The target is a lasso peptide biosynthesis PqqD family chaperone from Paenibacillaceae.

Target sequence: MSHSLEFPNRLFTQADGNLVSDMNGEKVMLSIQSGKYYNLGEIGGRIWELIASPLSVGQITDILVNEYEVDPAECSQEVERFIQALSKEQLVRSMDALPE

Starting antibody Fv, with heavy (HC) and light (LC) chains each numbered sequentially: VH: DVQLVESGGGLVQPGGSRKLSCAASGFTFSSYSMHWVRQAPEKGLEWVAYISSKGDKKYYADTVKGRFTISRDNPKNTLFLQMTSLRSEDTAMYYCARSTRPSLFQSYTMDVWGAGTTVTVSS VL: DIQLTQSPASLAVSLGQRVTISCRASESLKGLLNYALQWYQQKPGQPPKLLIYAASNLASGVPARFSGSGSGTDFSLNIHPVEEDDIAMYFCQQSMNNRYTFGGGTKLEIK

Predicted structure:
């Protein structure tokens, strides 16, 4: 998976400097530094909440499959795409989990 | 065959009540969110209400909030719309529609529609 | 709610021509990855049928002569070549914030 999130053990957490509002069960975020707005949606808003603590794509996926009636395979791919999009916008910080 | 069949329409006086039903078949009903959408005669489409697959989340158009209640009976594969305090503006064909399964960016499109049932509010 | 303005309200074209139907949103429909904009076809006496989702993806079973494009607040449905089976109303629909507003519709007729 050379073009995915480079490291499957990589953890992601919220970057600072963002304001989030709930809009009918969806989250809308403002980057204070850039002034850009982002609609994270309902499930994306839940992902944002979850990564208040560092989590991997796999850990996020496991939680969402348990909380929502989503297809596990599609959910995993969508979480990866969502985290990649947040990373591209510099909305998340990443770190490697300690190797075992 | 994936199929949705609405029923319960008819003539009702202003201020009256009516409960619409939508019978689902050909798919796992309990896995899908559902909508009600209405269309006044020779008018456009107006979304009315949404209900999640488990029934724990419900959203309404402002025009019906407080008067209409969406609900579902998953064991019976049935969606409902309880309408109260009906007005002449509520006269429409009422469709039930199946939402696509939730996803991050494609949630809640309406991929299967019933044939509709007509509610006429007239004094 | 986000309002959608469709244009034109109606049009009549010859078979084989190209049709472009416009949908303009009062606010951006951009999500993080996709646009929350759908297109539906409603033939006379029938319920609506999903044509396009997420601005540009064809729904299952929809002919390739239909296509969707656009970004932000400006979206288009294109039909080329137009066939007799395409006589219908066409509606855009947005799905931001768990609110589902429709455009006013565009009536397509064949000359």
């Amino acid at each position: 998976m050379s073009h995915s999130l480079e490291f499957p053990n990589r953890l992601f957490t919220q970057a600072d400097g963002n304001l989030v509002s709930d809009m009918n069960g969806e989250k809308v975020m403002l980057s204070i530094q850039s002034g850009k707005y982002y609609n994270l949606g309902e499930i994306g808003g839940r992902i944002w909440e979850l990564i208040a603590s560092p989590l991997s794509v796999g850990q996020i996926t496991d939680i969402l499959v348990n909380e929502y009636e989503v297809d596990p395979a599609e959910c995993s791919q969508e979480v990866e795409r969502f985290i990649q999009a947040l990373s591209k916008e510099q909305l998340v910080r990443s770190m490697d989990a300690l190797p075992e | 065959d994936v199929q949705l069949v609405e029923s319960g329409g008819g003539l009702v006086q202003p201020g009256g009540s009516r409960k619409l039903s939508c019978a689902a078949s050909g798919f796992t009903f309990s896995s899908y969110s559902m909508h009600w959408v209405r269309q006044a005669p020779e008018k456009g489409l107006e979304w009315v209400a949404y209900i999640s697959s488990k029934g724990d989340k419900k959203y309404y158009a402002d025009t019906v909030k407080g008067r209409f209640t969406i609900s579902r009976d998953n064991p019976k594969n049935t969606l409902f719309l309880q309408m109260t305090s009906l007005r002449s503006e509520d006269t429409a064909m009422y469709y039930c529609a199946r939402s696509t399964r939730p996803s991050l960016f494609q949630s809640y499109t309406m991929d299967v529609w019933g044939a509709g049932t007509t509610v006429t509010v007239s004094s | 709610d986000i309002q959608l303005t469709q244009s034109p309200a109606s049009l009549a074209v010859s078979l084989g021509q190209r049709v472009t139907i416009s949908c303009r949103a009062s606010e951006s429909l951009k999500g993080l990855l996709n646009y929350a904009l759908q297109w539906y076809q409603q033939k006379p006496g029938q319920p609506p049928k999903l044509l396009i989702y997420a601005a540009s993806n064809l729904a299952s079973g929809v002919p390739a002569r239909f296509s969707g494009s656009g970004s932000g607040t400006d979206f288009s449905l294109n039909i080329h070549p137009v066939e007799e089976d395409d006589i219908a109303m066409y509606f855009c629909q947005q799905s931001m914030n768990n609110r589902y507003t429709f455009g006013g519709g565009t009536k397509l007729e064949i000359k």

Every structure and outcome here comes from computation, not from measurement.

## HC Phe105 to Arg

HC Phe105, in CDR-H3, rests against Phe82 on a target helix. Is changing it to Arg predicted to be beneficial, detrimental or neutral?

Strongly detrimental. The mutant cannot be placed on the target with confidence. A positive charge may be unwelcome beside the target's Phe82 and Arg81.

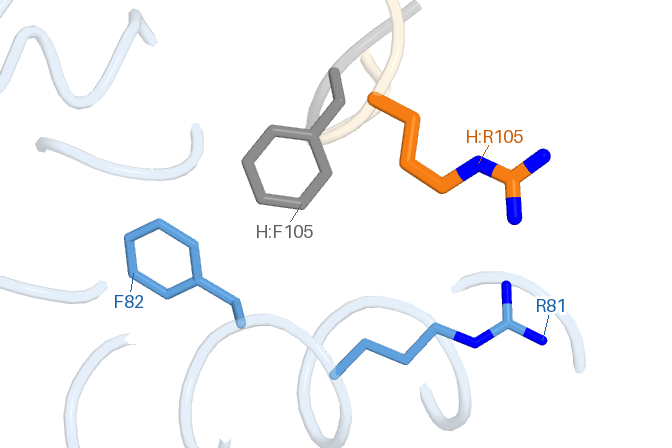
HC Phe105 to Arg near Arg81 and Phe82, with the old side chain gray, the new one orange and target residues blue. Here and below, any dashes link polar atoms that lie close in one sampled model; the discussion ignores those that don't recur across predictions.

## HC Pro102 to Lys

HC Pro102, also in CDR-H3, only grazes target Val70. With Lys here, is the antibody predicted to bind more or less avidly than the best design so far?

Less avidly. No reliable pose emerges, and the loss of so faint a contact does not explain why.

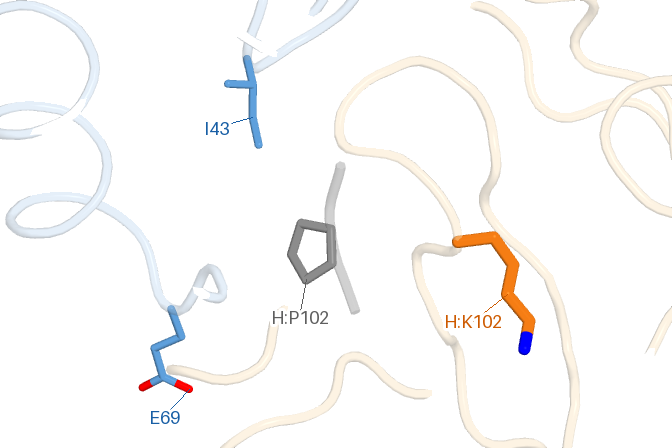
HC Pro102 to Lys, overlaid on the earlier pose, with target Ile43 and Glu69.

## LC Asn97 to Phe

LC Asn97, in CDR-L3, hydrogen-bonds to target Asn39 and, through its backbone, to Glu26. Does changing it to Phe compromise predicted recognition?

No, recognition improves, and this becomes the best design so far. The ring lies against target Met23, Glu26, Val28 and Asn39, while the backbone bonds to Asn24 and Glu26. Covering this partly hydrophobic strand surface probably outweighs losing the Asn39 bond and a backbone bond from LC Asn98 to Glu26.

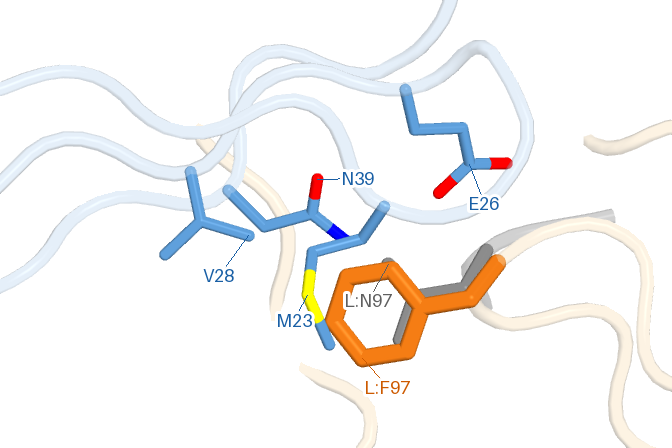
LC Asn97 to Phe, with target Met23, Glu26, Val28 and Asn39.

## LC Phe97 to Ile

LC Phe97 now covers target Met23, Glu26, Val28 and Asn39. Would Ile be expected to help, harm or make no difference?

It harms greatly, leaving no dependable pose. Hydrophobicity alone seems insufficient: Ile branches close to the backbone and may fit poorly where a flat ring lies comfortably.

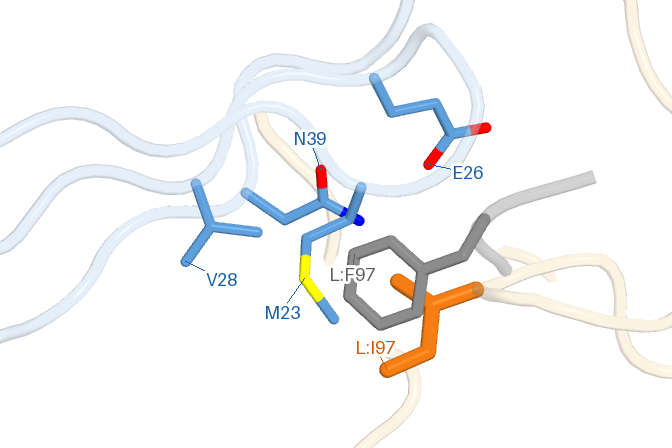
LC Phe97 to Ile, overlaid on the earlier pose, with target Met23, Glu26, Val28 and Asn39.

## LC Phe97 to Tyr

The same Phe also makes backbone bonds to target Asn24 and Glu26. Does changing it to Tyr make predicted binding tighter or weaker?

Neither, so Phe stays. Tyr keeps both bonds and the packing on Met23, Glu26 and Val28, though not on Asn39. The shared aromatic ring is probably what counts.

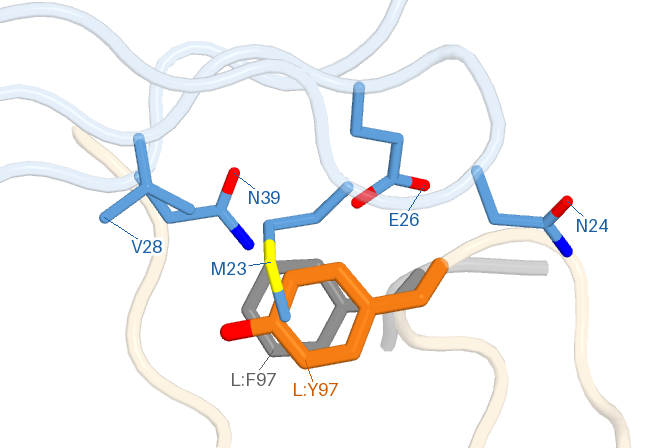
LC Phe97 to Tyr, with target Met23, Asn24, Glu26, Val28 and Asn39.

## LC Asn98 to Lys

LC Asn98, in CDR-L3, hydrogen-bonds to the backbone of target Asn24. Does Lys here impair modelled recognition?

No, recognition is essentially unaffected, and Asn stays. Lys keeps the bond and forms a salt bridge with target Glu42, but HC Lys57 loses its own bridge to that residue. One ion pair apparently just replaces another.

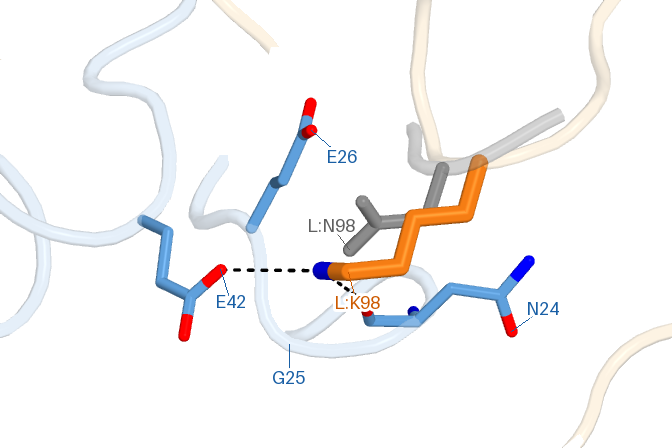
LC Asn98 to Lys, with target Asn24, Gly25, Glu26 and Glu42.

## HC Pro102 to Leu

In the best design so far, HC Pro102 brushes target Tyr68 and Val70. Is changing it to Leu beneficial, detrimental or neutral in the prediction?

Neutral, and Pro is kept. Leu finds no lasting contact. Its tolerance suggests that the earlier setback came from Lys itself rather than from removing Pro.

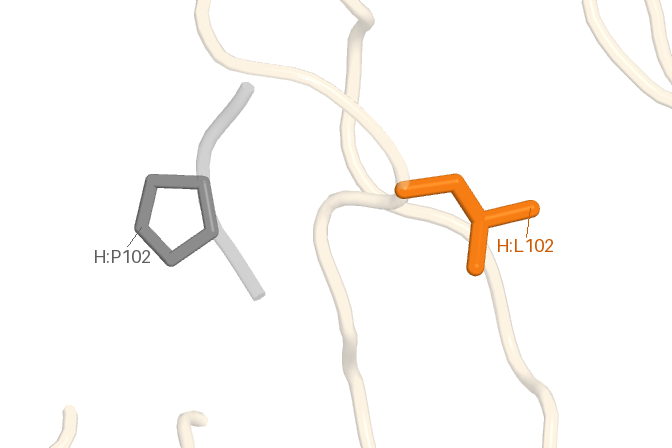
HC Pro102 to Leu, with the old binder overlaid on the new pose and no target residue near enough to draw.

## LC Gly31 to Asn

LC Gly31, in CDR-L1, makes only glancing contact with target Asn39. Is the Asn mutant expected to bind more or less avidly?

About equally, so Gly remains. The new Asn packs against and hydrogen-bonds to Asn39, and HC Arg101 gains a bond to the backbone of target Glu69. These bonds may do little more than replace bonds to water.

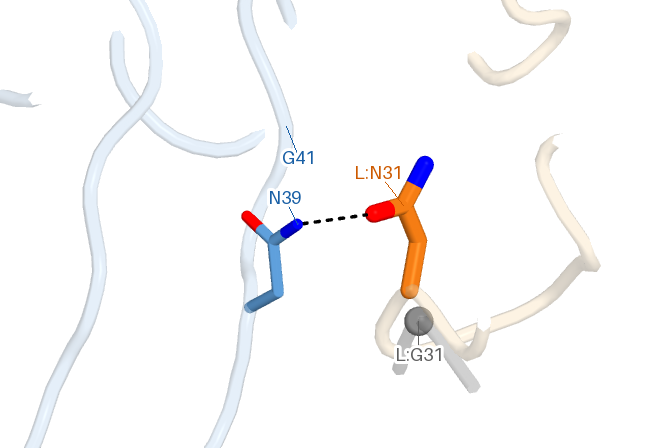
LC Gly31 to Asn, with target Asn39 and Gly41.

## LC Gly31 to Arg

LC Gly31 still has no side chain to offer target Asn39, which it just skims. Does changing it to Arg compromise predicted recognition?

No, recognition improves greatly, and this mutant, which also carries LC Phe97, is now the best design so far. Arg lies along Asn39 and forms a salt bridge with target Glu26. Reaching Glu26 with a complementary group likely explains the gain, which comes although HC Tyr59 loses a bond to the target's Asn24 backbone and LC Phe97 no longer packs on Asn39.

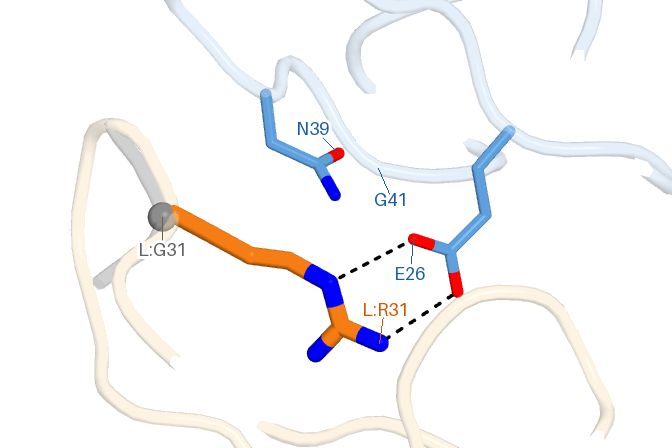
LC Gly31 to Arg, with target Glu26, Asn39 and Gly41.

## HC Pro102 to Met

HC Pro102 now has no persistent contact with the target. Is a change to Met predicted to be a gain, a loss or neither?

Neither, and Pro stays. Met makes no stable contact either, so extra hydrophobic bulk seems to have nothing to grip here.

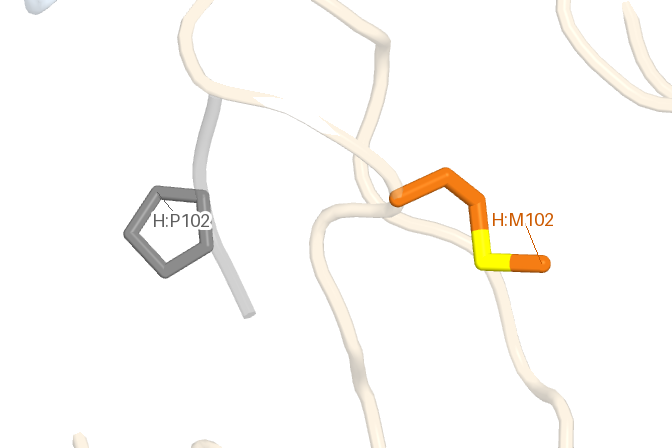
HC Pro102 to Met, with the old binder overlaid on the new pose and no target residue in drawing range.

## HC Tyr108 to Arg

HC Tyr108, in CDR-H3, lightly touches Glu42 on a target helix. Does Arg make the modelled binding more or less avid?

It stays about the same, and Tyr is retained. Arg forms a salt bridge with Glu42, and HC Pro102 settles against target Tyr68. Since HC Lys57 already pairs with Glu42, a second positive partner may add little.

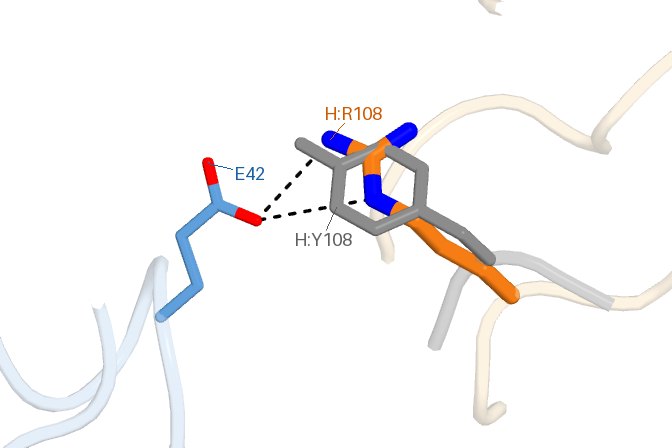
HC Tyr108 to Arg, with target Glu42.

## LC Arg31 to Tyr

LC Arg31 pairs with target Glu26 and leans on Asn39. Does changing it to Tyr weaken predicted recognition?

No, recognition holds roughly level, and Arg stays. Tyr hydrogen-bonds to Glu26 and packs against Glu26, Asn39 and Gly41, while LC Leu33 gains contact with target Arg81 and Ala85. A positive charge thus seems optional if the side chain can reach Glu26 and bond to it.

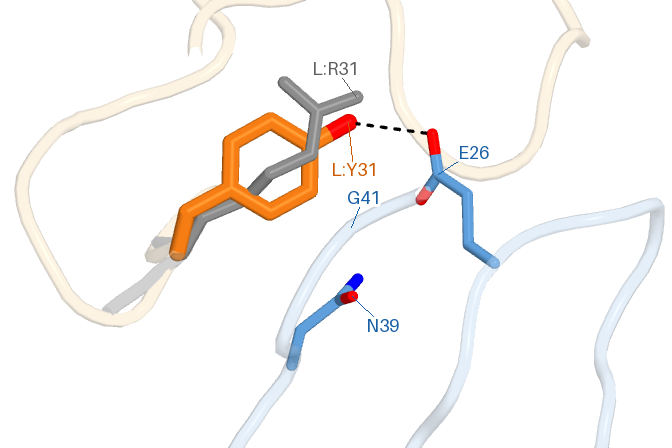
LC Arg31 to Tyr, with target Glu26, Asn39 and Gly41.

## HC Phe105 to Gln

In the best design so far, HC Phe105 sits against target Glu78. Is the predicted effect of Gln beneficial, detrimental or neutral?

Neutral, so Phe is kept. Gln only skims Glu78 and Arg81, while LC Leu32, Leu33 and Phe97 pick up contacts with target Leu40, Arg81 and Asn39, respectively. The ring appears dispensable here. Arg may have suffered for its charge, though it was tried in a different background.

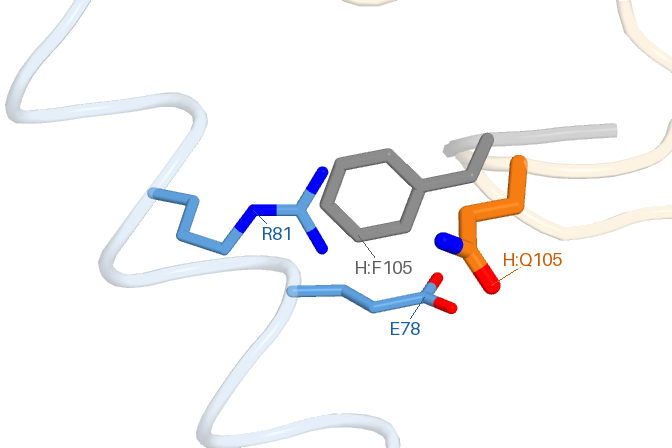
HC Phe105 to Gln, with target Glu78 and Arg81.

## LC Leu32 to Ala

LC Leu32, in CDR-L1, nestles against target Phe82, Ala85 and Leu86 and shares a backbone-to-backbone hydrogen bond with Asn39. Is the Ala mutant predicted to bind more or less avidly?

Far less avidly, so Leu stays. The backbone bond survives, but the packing against the helix disappears, and LC Met96 loses contact with Asn39. Leu probably acts as a hydrophobic anchor that Ala is too short to replace.

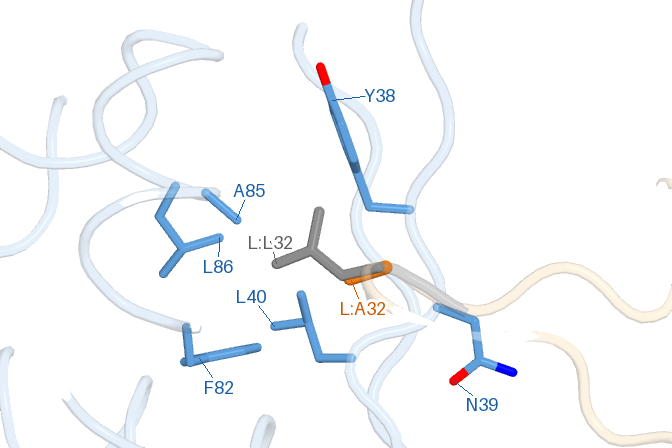
LC Leu32 to Ala, with target Tyr38, Asn39, Leu40, Phe82, Ala85 and Leu86.

## LC Arg31 to Glu

LC Arg31 spans target Asn39 to form its salt bridge with Glu26. Does changing it to Glu compromise computed recognition?

Yes, recognition suffers, and Arg is retained. Glu still packs against Asn39, and HC Tyr59 regains its bond to the target's Asn24 backbone. However, a negative charge now sits beside Glu26, and repulsion is the likely cost.

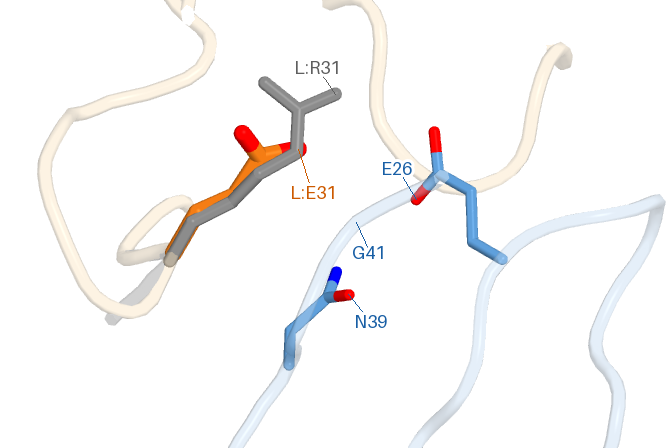
LC Arg31 to Glu, with target Glu26, Asn39 and Gly41.

## HC Arg101 to Gln

HC Arg101, in CDR-H3, holds no regular contact with the target. Should Gln be expected to help, hurt or leave binding unchanged?

Binding is predicted to be much the same, and Arg stays. Gln grazes target Ile43, while HC Leu104 gains contact with target Val70 and LC Leu33 with Arg81. The position seems peripheral.

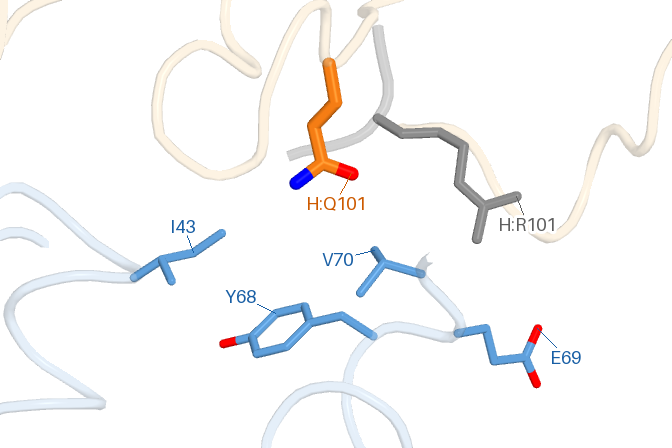
HC Arg101 to Gln, with target Ile43, Tyr68, Glu69 and Val70.

## The resulting design

The best design overall carries two changes, LC Asn97 to Phe and LC Gly31 to Arg. It has a confidently modelled interface and is predicted to bind far better than the starting antibody.

Final sequence: VH: DVQLVESGGGLVQPGGSRKLSCAASGFTFSSYSMHWVRQAPEKGLEWVAYISSKGDKKYYADTVKGRFTISRDNPKNTLFLQMTSLRSEDTAMYYCARSTRPSLFQSYTMDVWGAGTTVTVSS VL: DIQLTQSPASLAVSLGQRVTISCRASESLKRLLNYALQWYQQKPGQPPKLLIYAASNLASGVPARFSGSGSGTDFSLNIHPVEEDDIAMYFCQQSMFNRYTFGGGTKLEIK

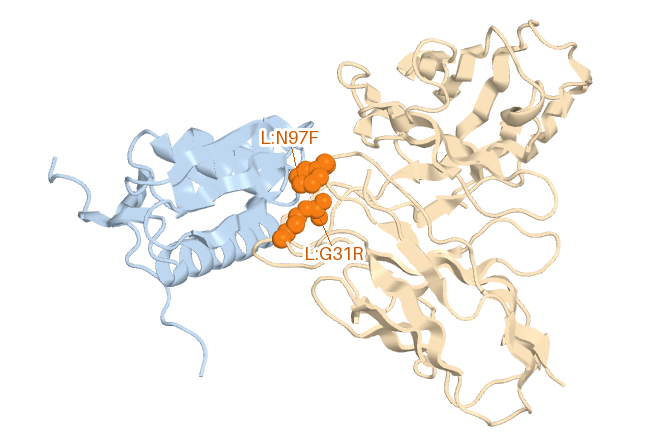
The whole final complex, with the target pale blue, the binder pale orange and the changed side chains as orange spheres.

## What this target wants

The predictions favor three light-chain features. LC position 32 needs a hydrophobic side chain, such as Leu, large enough to reach target Phe82, Ala85 and Leu86. LC position 97 does best with an aromatic ring, Phe or Tyr, over target Met23, Glu26 and Val28. LC position 31 prefers a long side chain, Arg or Tyr, that lies along target Asn39 and bonds to Glu26.

HC Lys57 pairing with target Glu42 and HC Leu104 resting on Ile43 and Glu78 also support the modelled interface, although neither was varied. Further positive partners for Glu42 bring no clear gain, and HC positions 101, 102 and 105 tolerate the uncharged replacements tried.

The predictions argue against Ala at LC 32, Ile at LC 97, a negative charge at LC 31 and, at least in the starting antibody, Lys at HC 102 or Arg at HC 105.